The target is a bacterial DUF5615 domain-containing protein.

Target sequence: MRIKLDENLPVELVEDLQALGHEVDSVVSEGLAGQPDSIVADAARRRHRVLFTLDKGLGDIRRFPPRRHSGVVLFRLSSSRGRGAVRKAVLGSLPRIDGGRVAGRLLVVTEGSIRARR

Starting minibinder: QSSFFNQLKAALALILRAAADDDGDDEEFIEEQISTYRRLAESGEEEEGGDDDDDDDDEEYGFSREEKRDIRAFIKMLEEYRDQIRKKRRQQ

Predicted complex (target, then binder):
Amino acid sequence: MRIKLDENLPVELVEDLQALGHEVDSVVSEGLAGQPDSIVADAARRRHRVLFTLDKGLGDIRRFPPRRHSGVVLFRLSSSRGRGAVRKAVLGSLPRIDGGRVAGRLLVVTEGSIRARR
Amino acid sequence: QSSFFNQLKAALALILRAAADDDGDDEEFIEEQISTYRRLAESGEEEEGGDDDDDDDDEEYGFSREEKRDIRAFIKMLEEYRDQIRKKRRQQ
């Protein structure tokens, strides 16, 4: 999978996901930190990357229609935990995320489910 | 052995490494993962895989019988890790 990490995700995930065989960059490493959601989504789309995010705004299918991007994975985690807990939650969710199932879709991932929208 | 099982094993190795790098929350996180994967393994045991309904709007993912077997093995690994955490805490 080709992945772009949004700025709110722990930077440690870059190396973690690369160790799992994914191609990964981040909003932070590209100097896009603090930019509006539209700029971040556009950067992921232009590079044909799946965008991983915690930002509910990127889950608005009217603003960011799934068919116009290479996939968005929105993590909806129930607890306000620190960076290490977020890192572990993302890693624990990866076996449920299939690269072939994410293209052109919004996946909403919780501790208990994955939901897909087109 | 399936590529899905290999993904579970690789994710477990990273989870264990991340837990070693982090403070005190690991047992609760691991319990949440066990509960989540148990629920996934118990849903629709007779499911035939990716040839379900054509309704793609806001639907939950299904897993094959083979994938559910791998999930159960993964749960076992998580349970063993949880038991190790509990044992260490009792020794403190």

Every structure and binding effect described here comes from computational prediction, not measurement.

## Trial 1: Helix 1

Q: The starting design, our first parent, has no reliably predicted pose and so no contacts to assign. What does F4M+A11L+D22E do?

A: It is predicted to be neutral. The pose remains uncertain, and the parent stays.

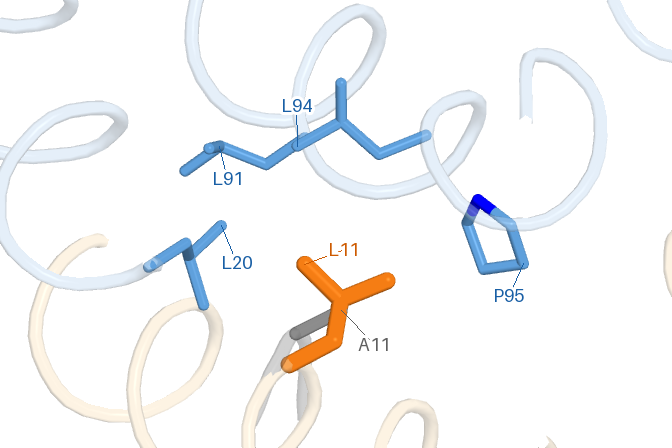
A11L near target L20, L91, L94 and P95, with the old side chain gray, the new one orange and target residues blue. Only one of the repeated predictions is pictured each time, with dashes for its possible hydrogen bonds; the text counts only contacts that most of the models share.

## Trial 2: Loop position 56

Q: Binder D56 likewise has no known partner. What about D56E?

A: Predicted binding is about the same. The longer acid brings no settled pose and is not kept.

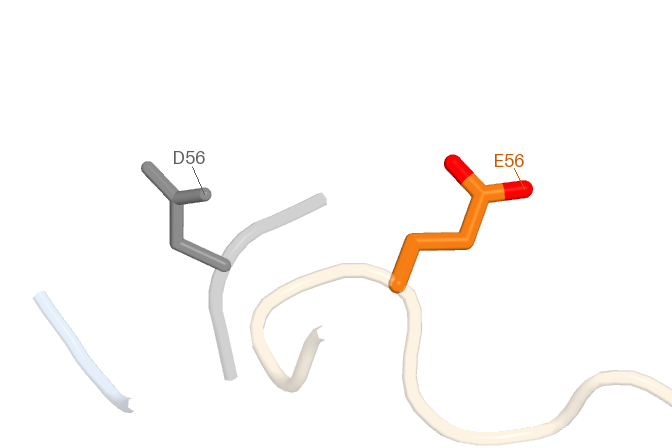
D56E, with the old binder laid onto the new pose and no target residue close enough to draw.

## Trial 3: Helix 1 and a loop

Q: With the parent's contacts still unknown, how does S3K+A18I+E48Q fare?

A: It is predicted to be beneficial and becomes the parent. A pose emerges in which binder I18 rests against target R87, while K3 and Q48 find no steady partner. Isoleucine may anchor on the arginine's hydrocarbon stem, though no substitution is tested alone.

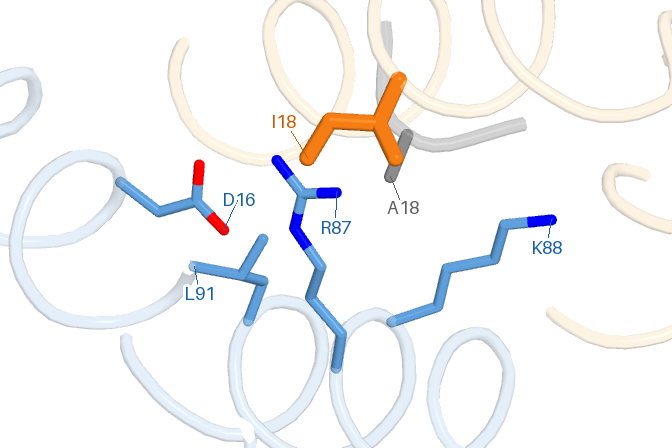
A18I near target D16, R87, K88 and L91.

## Trial 4: Position 39

Q: Binder R39, in helix 2, grazes target G112. What follows from R39F?

A: Predicted binding is weaker, and the parent stays. The pose becomes unreliable. So faint a contact hardly explains this; perhaps the position prefers a polar side chain.

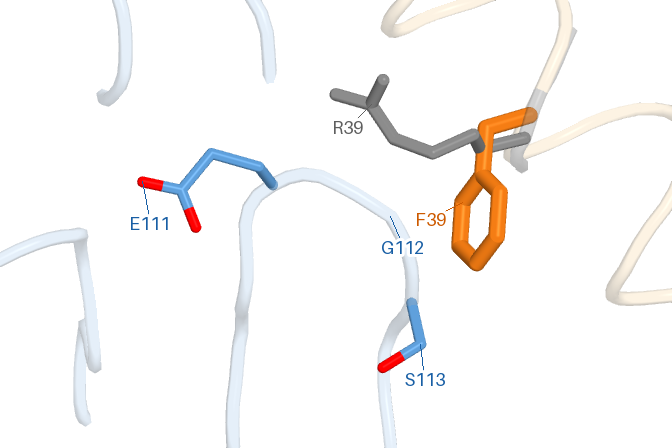
R39F laid onto the earlier design's pose, near target E111, G112 and S113.

## Trial 5: Helices 1 and 2

Q: In helix 1, binder L8 lies against target P95, and I15 against target K88 and L91. R39 still skims target G112. What does L8K+I15P+R39L do?

A: It is predicted to be strongly deleterious and is dropped. No dependable pose remains. Lysine brings charge to a nonpolar contact and proline disrupts helices, but the blame cannot be divided among the three.

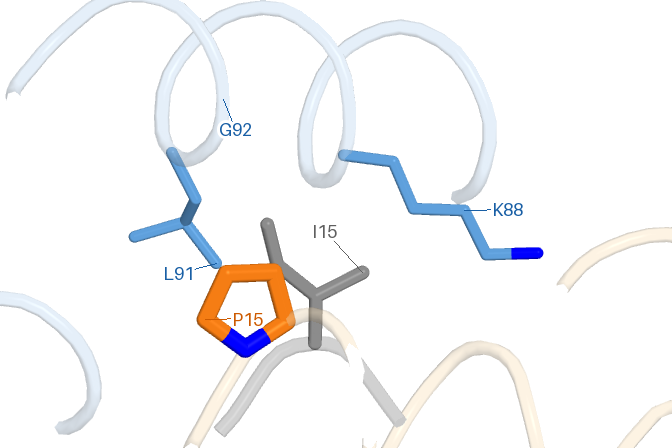
I15P near target K88, L91 and G92.

## Trial 6: Position 59

Q: Binder E59, in the strand, forms a backbone-to-backbone hydrogen bond with target A116. How does E59G compare?

A: It is predicted to be neutral and is not kept. The bond survives, presumably because it needs no side chain.

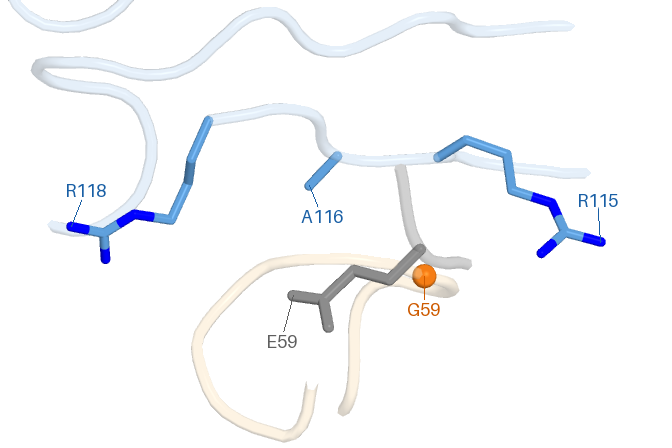
E59G near target R115, A116 and R118.

## Trial 7: Position 40

Q: Binder L40, in helix 2, brushes target G112 and S113. What happens with L40K?

A: Weaker binding is predicted, so the parent stays. The pose is again uncertain. Leucine may support the helix's packing in a way that charged lysine cannot.

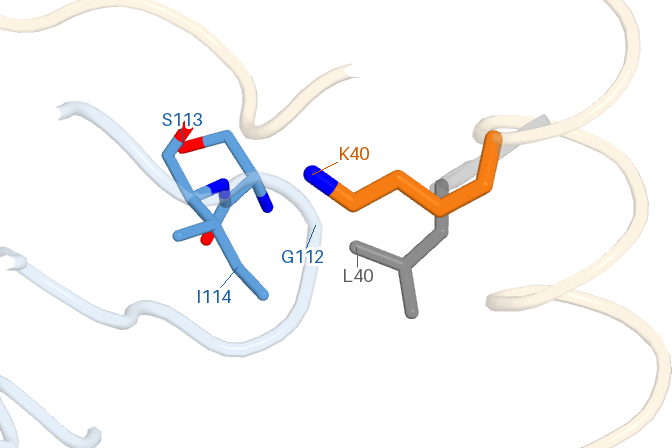
L40K laid onto the earlier design's pose, near target G112, S113 and I114.

## Trial 8: Position 57

Q: Binder D57, in a loop, makes slight contact with target A116 and R117. What does D57E change?

A: Predicted binding hardly moves, and the parent stays. Glutamate reaches target R117 to form a salt bridge, but ion pairs exposed to water often contribute little.

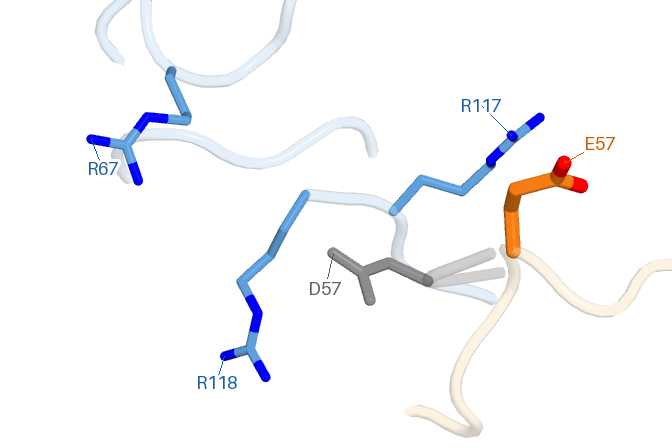
D57E near target R67, R117 and R118.

## Trial 9: Position 19

Q: Binder A19, in helix 1, just reaches target K88. How does A19L fare?

A: Stronger binding is predicted, making this the parent. Leucine settles against target K88, probably covering its hydrocarbon stem better than alanine can. Elsewhere, binder F29 leaves that lysine, and the backbone of binder G62 gains a hydrogen bond to target R101.

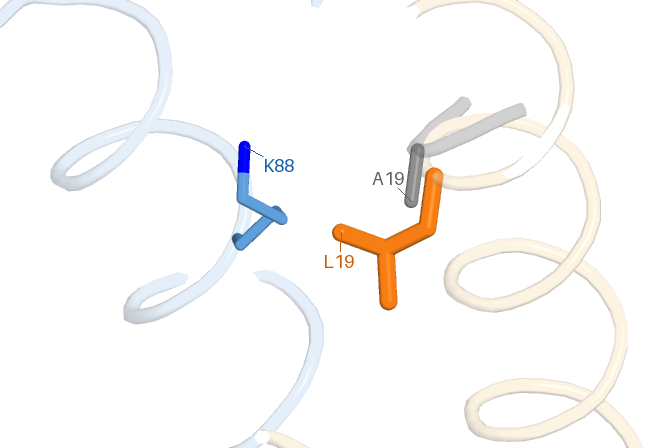
A19L beside target K88.

## Trial 10: Position 4

Q: Binder F4, early in helix 1, rests on target P95. What about F4L?

A: The substitution is predicted to be neutral and is set aside. Leucine makes the same contact, suggesting that a ring is unnecessary here.

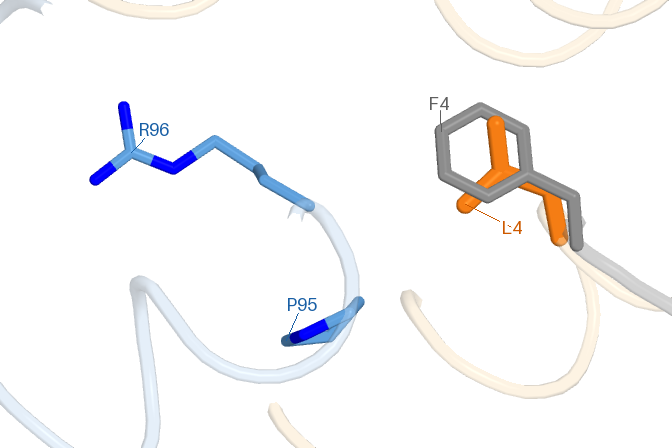
F4L near target P95 and R96.

## Trial 11: Helix 2 and the strand

Q: Binder Y37 lies against target R96 and hydrogen-bonds to the backbone of target G92. Binder D58 contacts target R117 through packing and a salt bridge, and E59 pairs with the backbone of target A116. What does Y37I+D58Y+E59Q do?

A: Predicted binding is essentially unchanged, so the parent stays. I37 keeps the packing without the hydrogen bond, Y58 trades the salt bridge for a spread across target L106, V108, R115 and R117, and Q59 keeps the backbone pairing. Gains and losses may cancel.

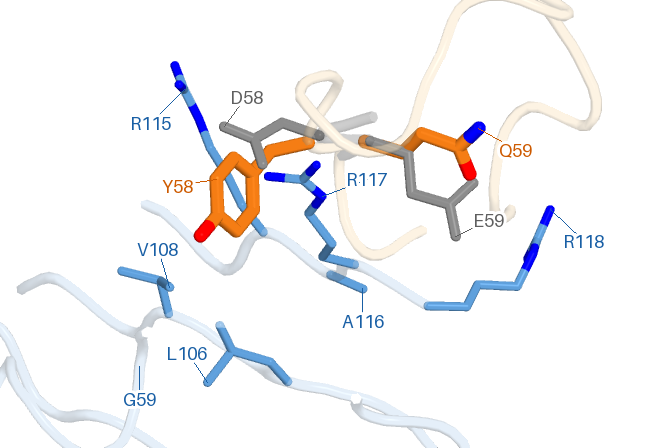
D58Y+E59Q near target L106, V108 and R115 through R118.

## Trial 12: Position 36

Q: Binder T36, in helix 2, lightly touches target R96 and E111. What follows from T36I?

A: It is predicted to be beneficial and is carried forward. Isoleucine fits against target E111. It keeps threonine's branched shape with more nonpolar surface, which probably fills the space better.

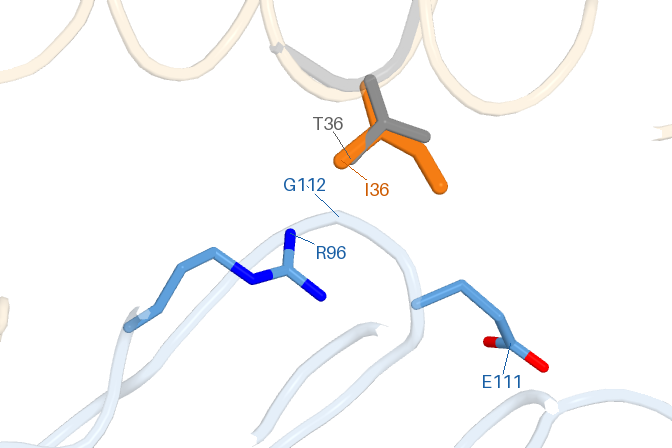
T36I near target R96, E111 and G112.

## Trial 13: Positions 22 and 40

Q: Binder D22, in helix 1, has no steady target partner, while L40 now leans on target R96. How does D22E+L40I fare?

A: Predicted binding is stronger, and the pair joins the parent. E22 forms a salt bridge with target K88, while I40 only grazes target R96. Glutamate's extra reach is a plausible cause, but neither substitution is isolated.

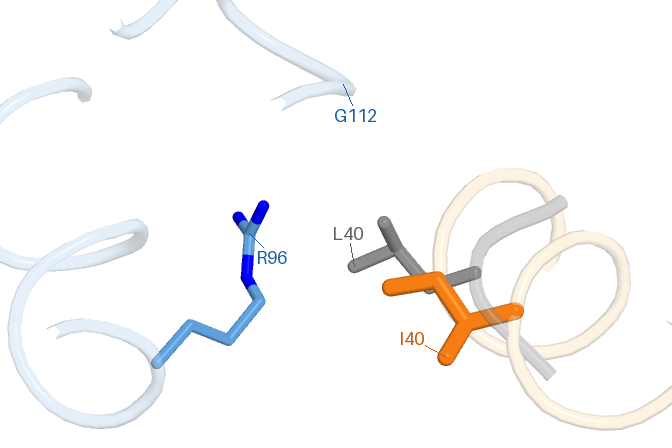
L40I near target R96 and G112.

## Trial 14: Position 68

Q: Binder K68, in helix 3, makes no lasting target contact. What does K68I do?

A: The effect is predicted to be neutral, and the parent stays. Isoleucine finds no partner either, so this position probably lies outside the interface.

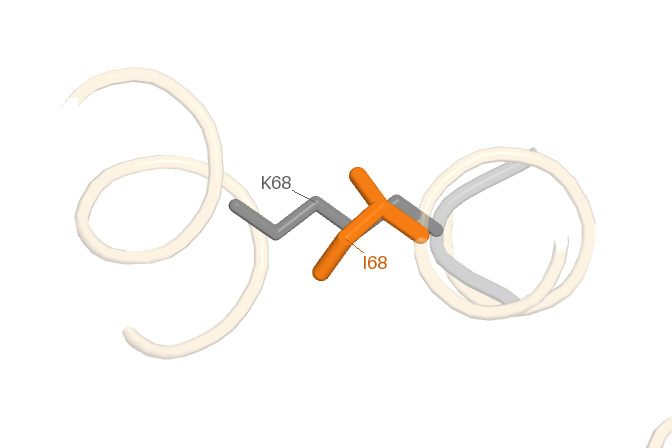
K68I, with no target residue close enough to draw.

## Trial 15: Positions 11 and 67

Q: Binder A11, in helix 1, sits against target P95, and E67, in helix 3, has no steady partner. What about A11M+E67T?

A: The pair is predicted to be deleterious and is dropped. M11 reaches target G92 as well as P95, and T67 stays unengaged. Binder Y61 and G62 lose their hydrogen bonds to the target. Methionine may shift the binder, though E67T could also contribute.

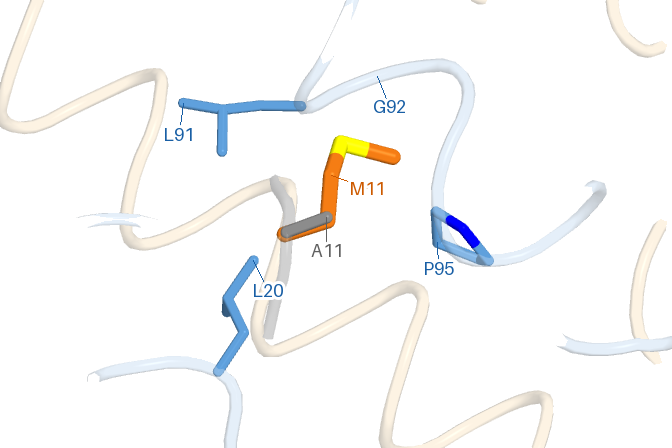
A11M near target L20, L91, G92 and P95.

## Trial 16: Helix 1 and the strand

Q: Binder Q7 skims target P95, and A11 rests on it. Binder E59 now adds packing on target A116 and a salt bridge with target R118 to its backbone bond. What does Q7I+A11M+E59G do?

A: Much weaker binding is predicted, and the parent stays. I7 and M11 both press on target P95, M11 also meets target G92, and G59 retains only a faint contact with target A116. Crowding at helix 1 and a loosened strand could both matter. E59G was tolerated earlier, but in a parent where glutamate did less.

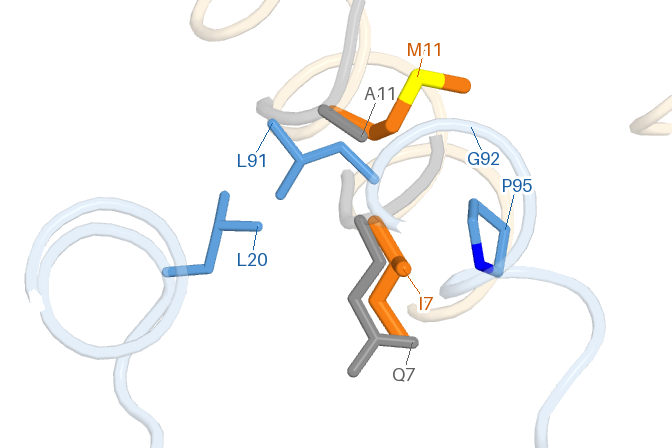
Q7I+A11M near target L20, L91, G92 and P95.

## Trial 17: Position 36

Q: In the current parent, binder I36 lies against target G112. How does I36F compare?

A: It is predicted to be strongly deleterious and is discarded. Phenylalanine contacts target R96, E111 and G112, yet the wider reach does not help. The ring is probably too bulky for a space that isoleucine fills better than threonine.

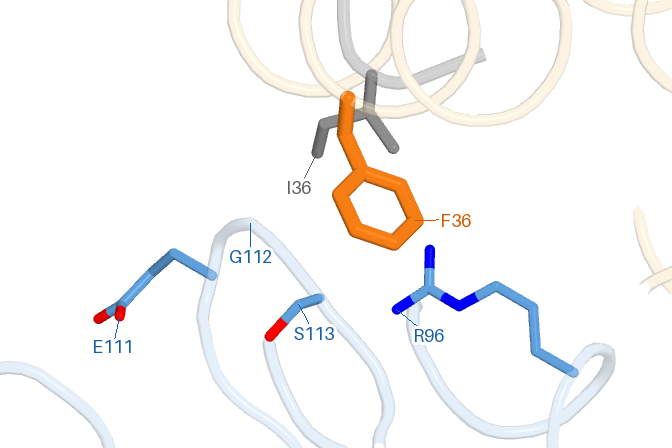
I36F near target R96, E111, G112 and S113.

## Trial 18: Position 8

Q: Binder L8, in helix 1, still rests on target P95. What happens with L8Y?

A: Predicted binding is far weaker, so the parent stays. Tyrosine touches target G92 and P95, while binder Y37 loses its hydrogen bond to target R96 and binder E59 loses its salt bridge to target R118. A larger, more polar side chain may unsettle the fit across the interface.

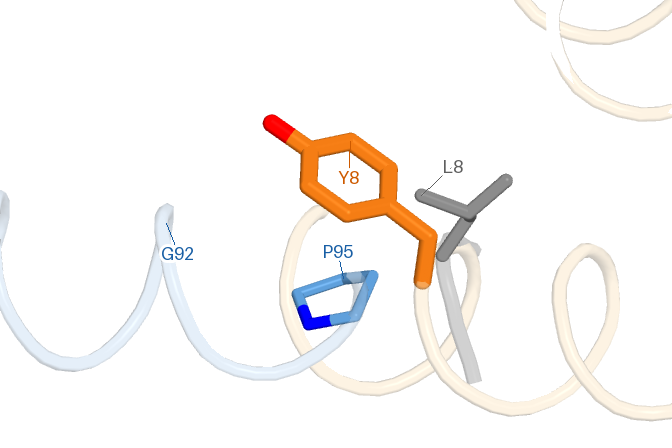
L8Y near target G92 and P95.

## What the target wants

The best design comes from trial 13 and carries S3K+A18I+A19L+D22E+T36I+L40I+E48Q. It has a confidently modelled interface and far stronger predicted binding than the start.

Final sequence: QSKFFNQLKAALALILRILADEDGDDEEFIEEQISIYRRIAESGEEEQGGDDDDDDDDEEYGFSREEKRDIRAFIKMLEEYRDQIRKKRRQQ

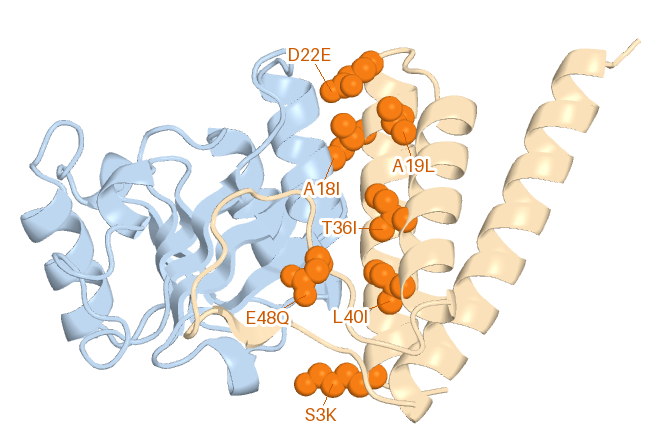
The final complex, with the target pale blue, the binder pale orange and side chains that differ from the start as orange spheres.

The predictions favor an aliphatic face on helix 1. Binder L8 and A11 meet target P95, while L14, I15, I18 and L19 together cover target D16, L20, R87, K88 and L91. Much of this surface is charged, but its long side chains offer hydrocarbon to pack against. At the edges, acids suit the target's positive charges: binder E22 pairs with target K88, and binder E32 with target R81.

In helix 2, the models favor a medium, branched side chain at position 36, by target E111 and G112, with polar R39 and an aliphatic residue at 40 retained. Binder Y37 and F63 lay their rings against target R96.

Along the strand, binder D58 lies against target R115 and R117, and binder E59 joins the backbone of target A116 while pairing with target R118. Next to it, binder Y61 contacts target R101, L107 and I114 and hydrogen-bonds to the backbone of target R96 and D98, while the backbone of binder G62 holds target R101.

The predictions disfavor aromatic bulk at binder positions 8, 36 and 39 and lysine at 40. Less certainly, since they come in combinations, lysine at 8, methionine at 11 and proline at 15 are best avoided. Touching more of this target does not by itself improve predicted binding; side chains sized to their space fare best.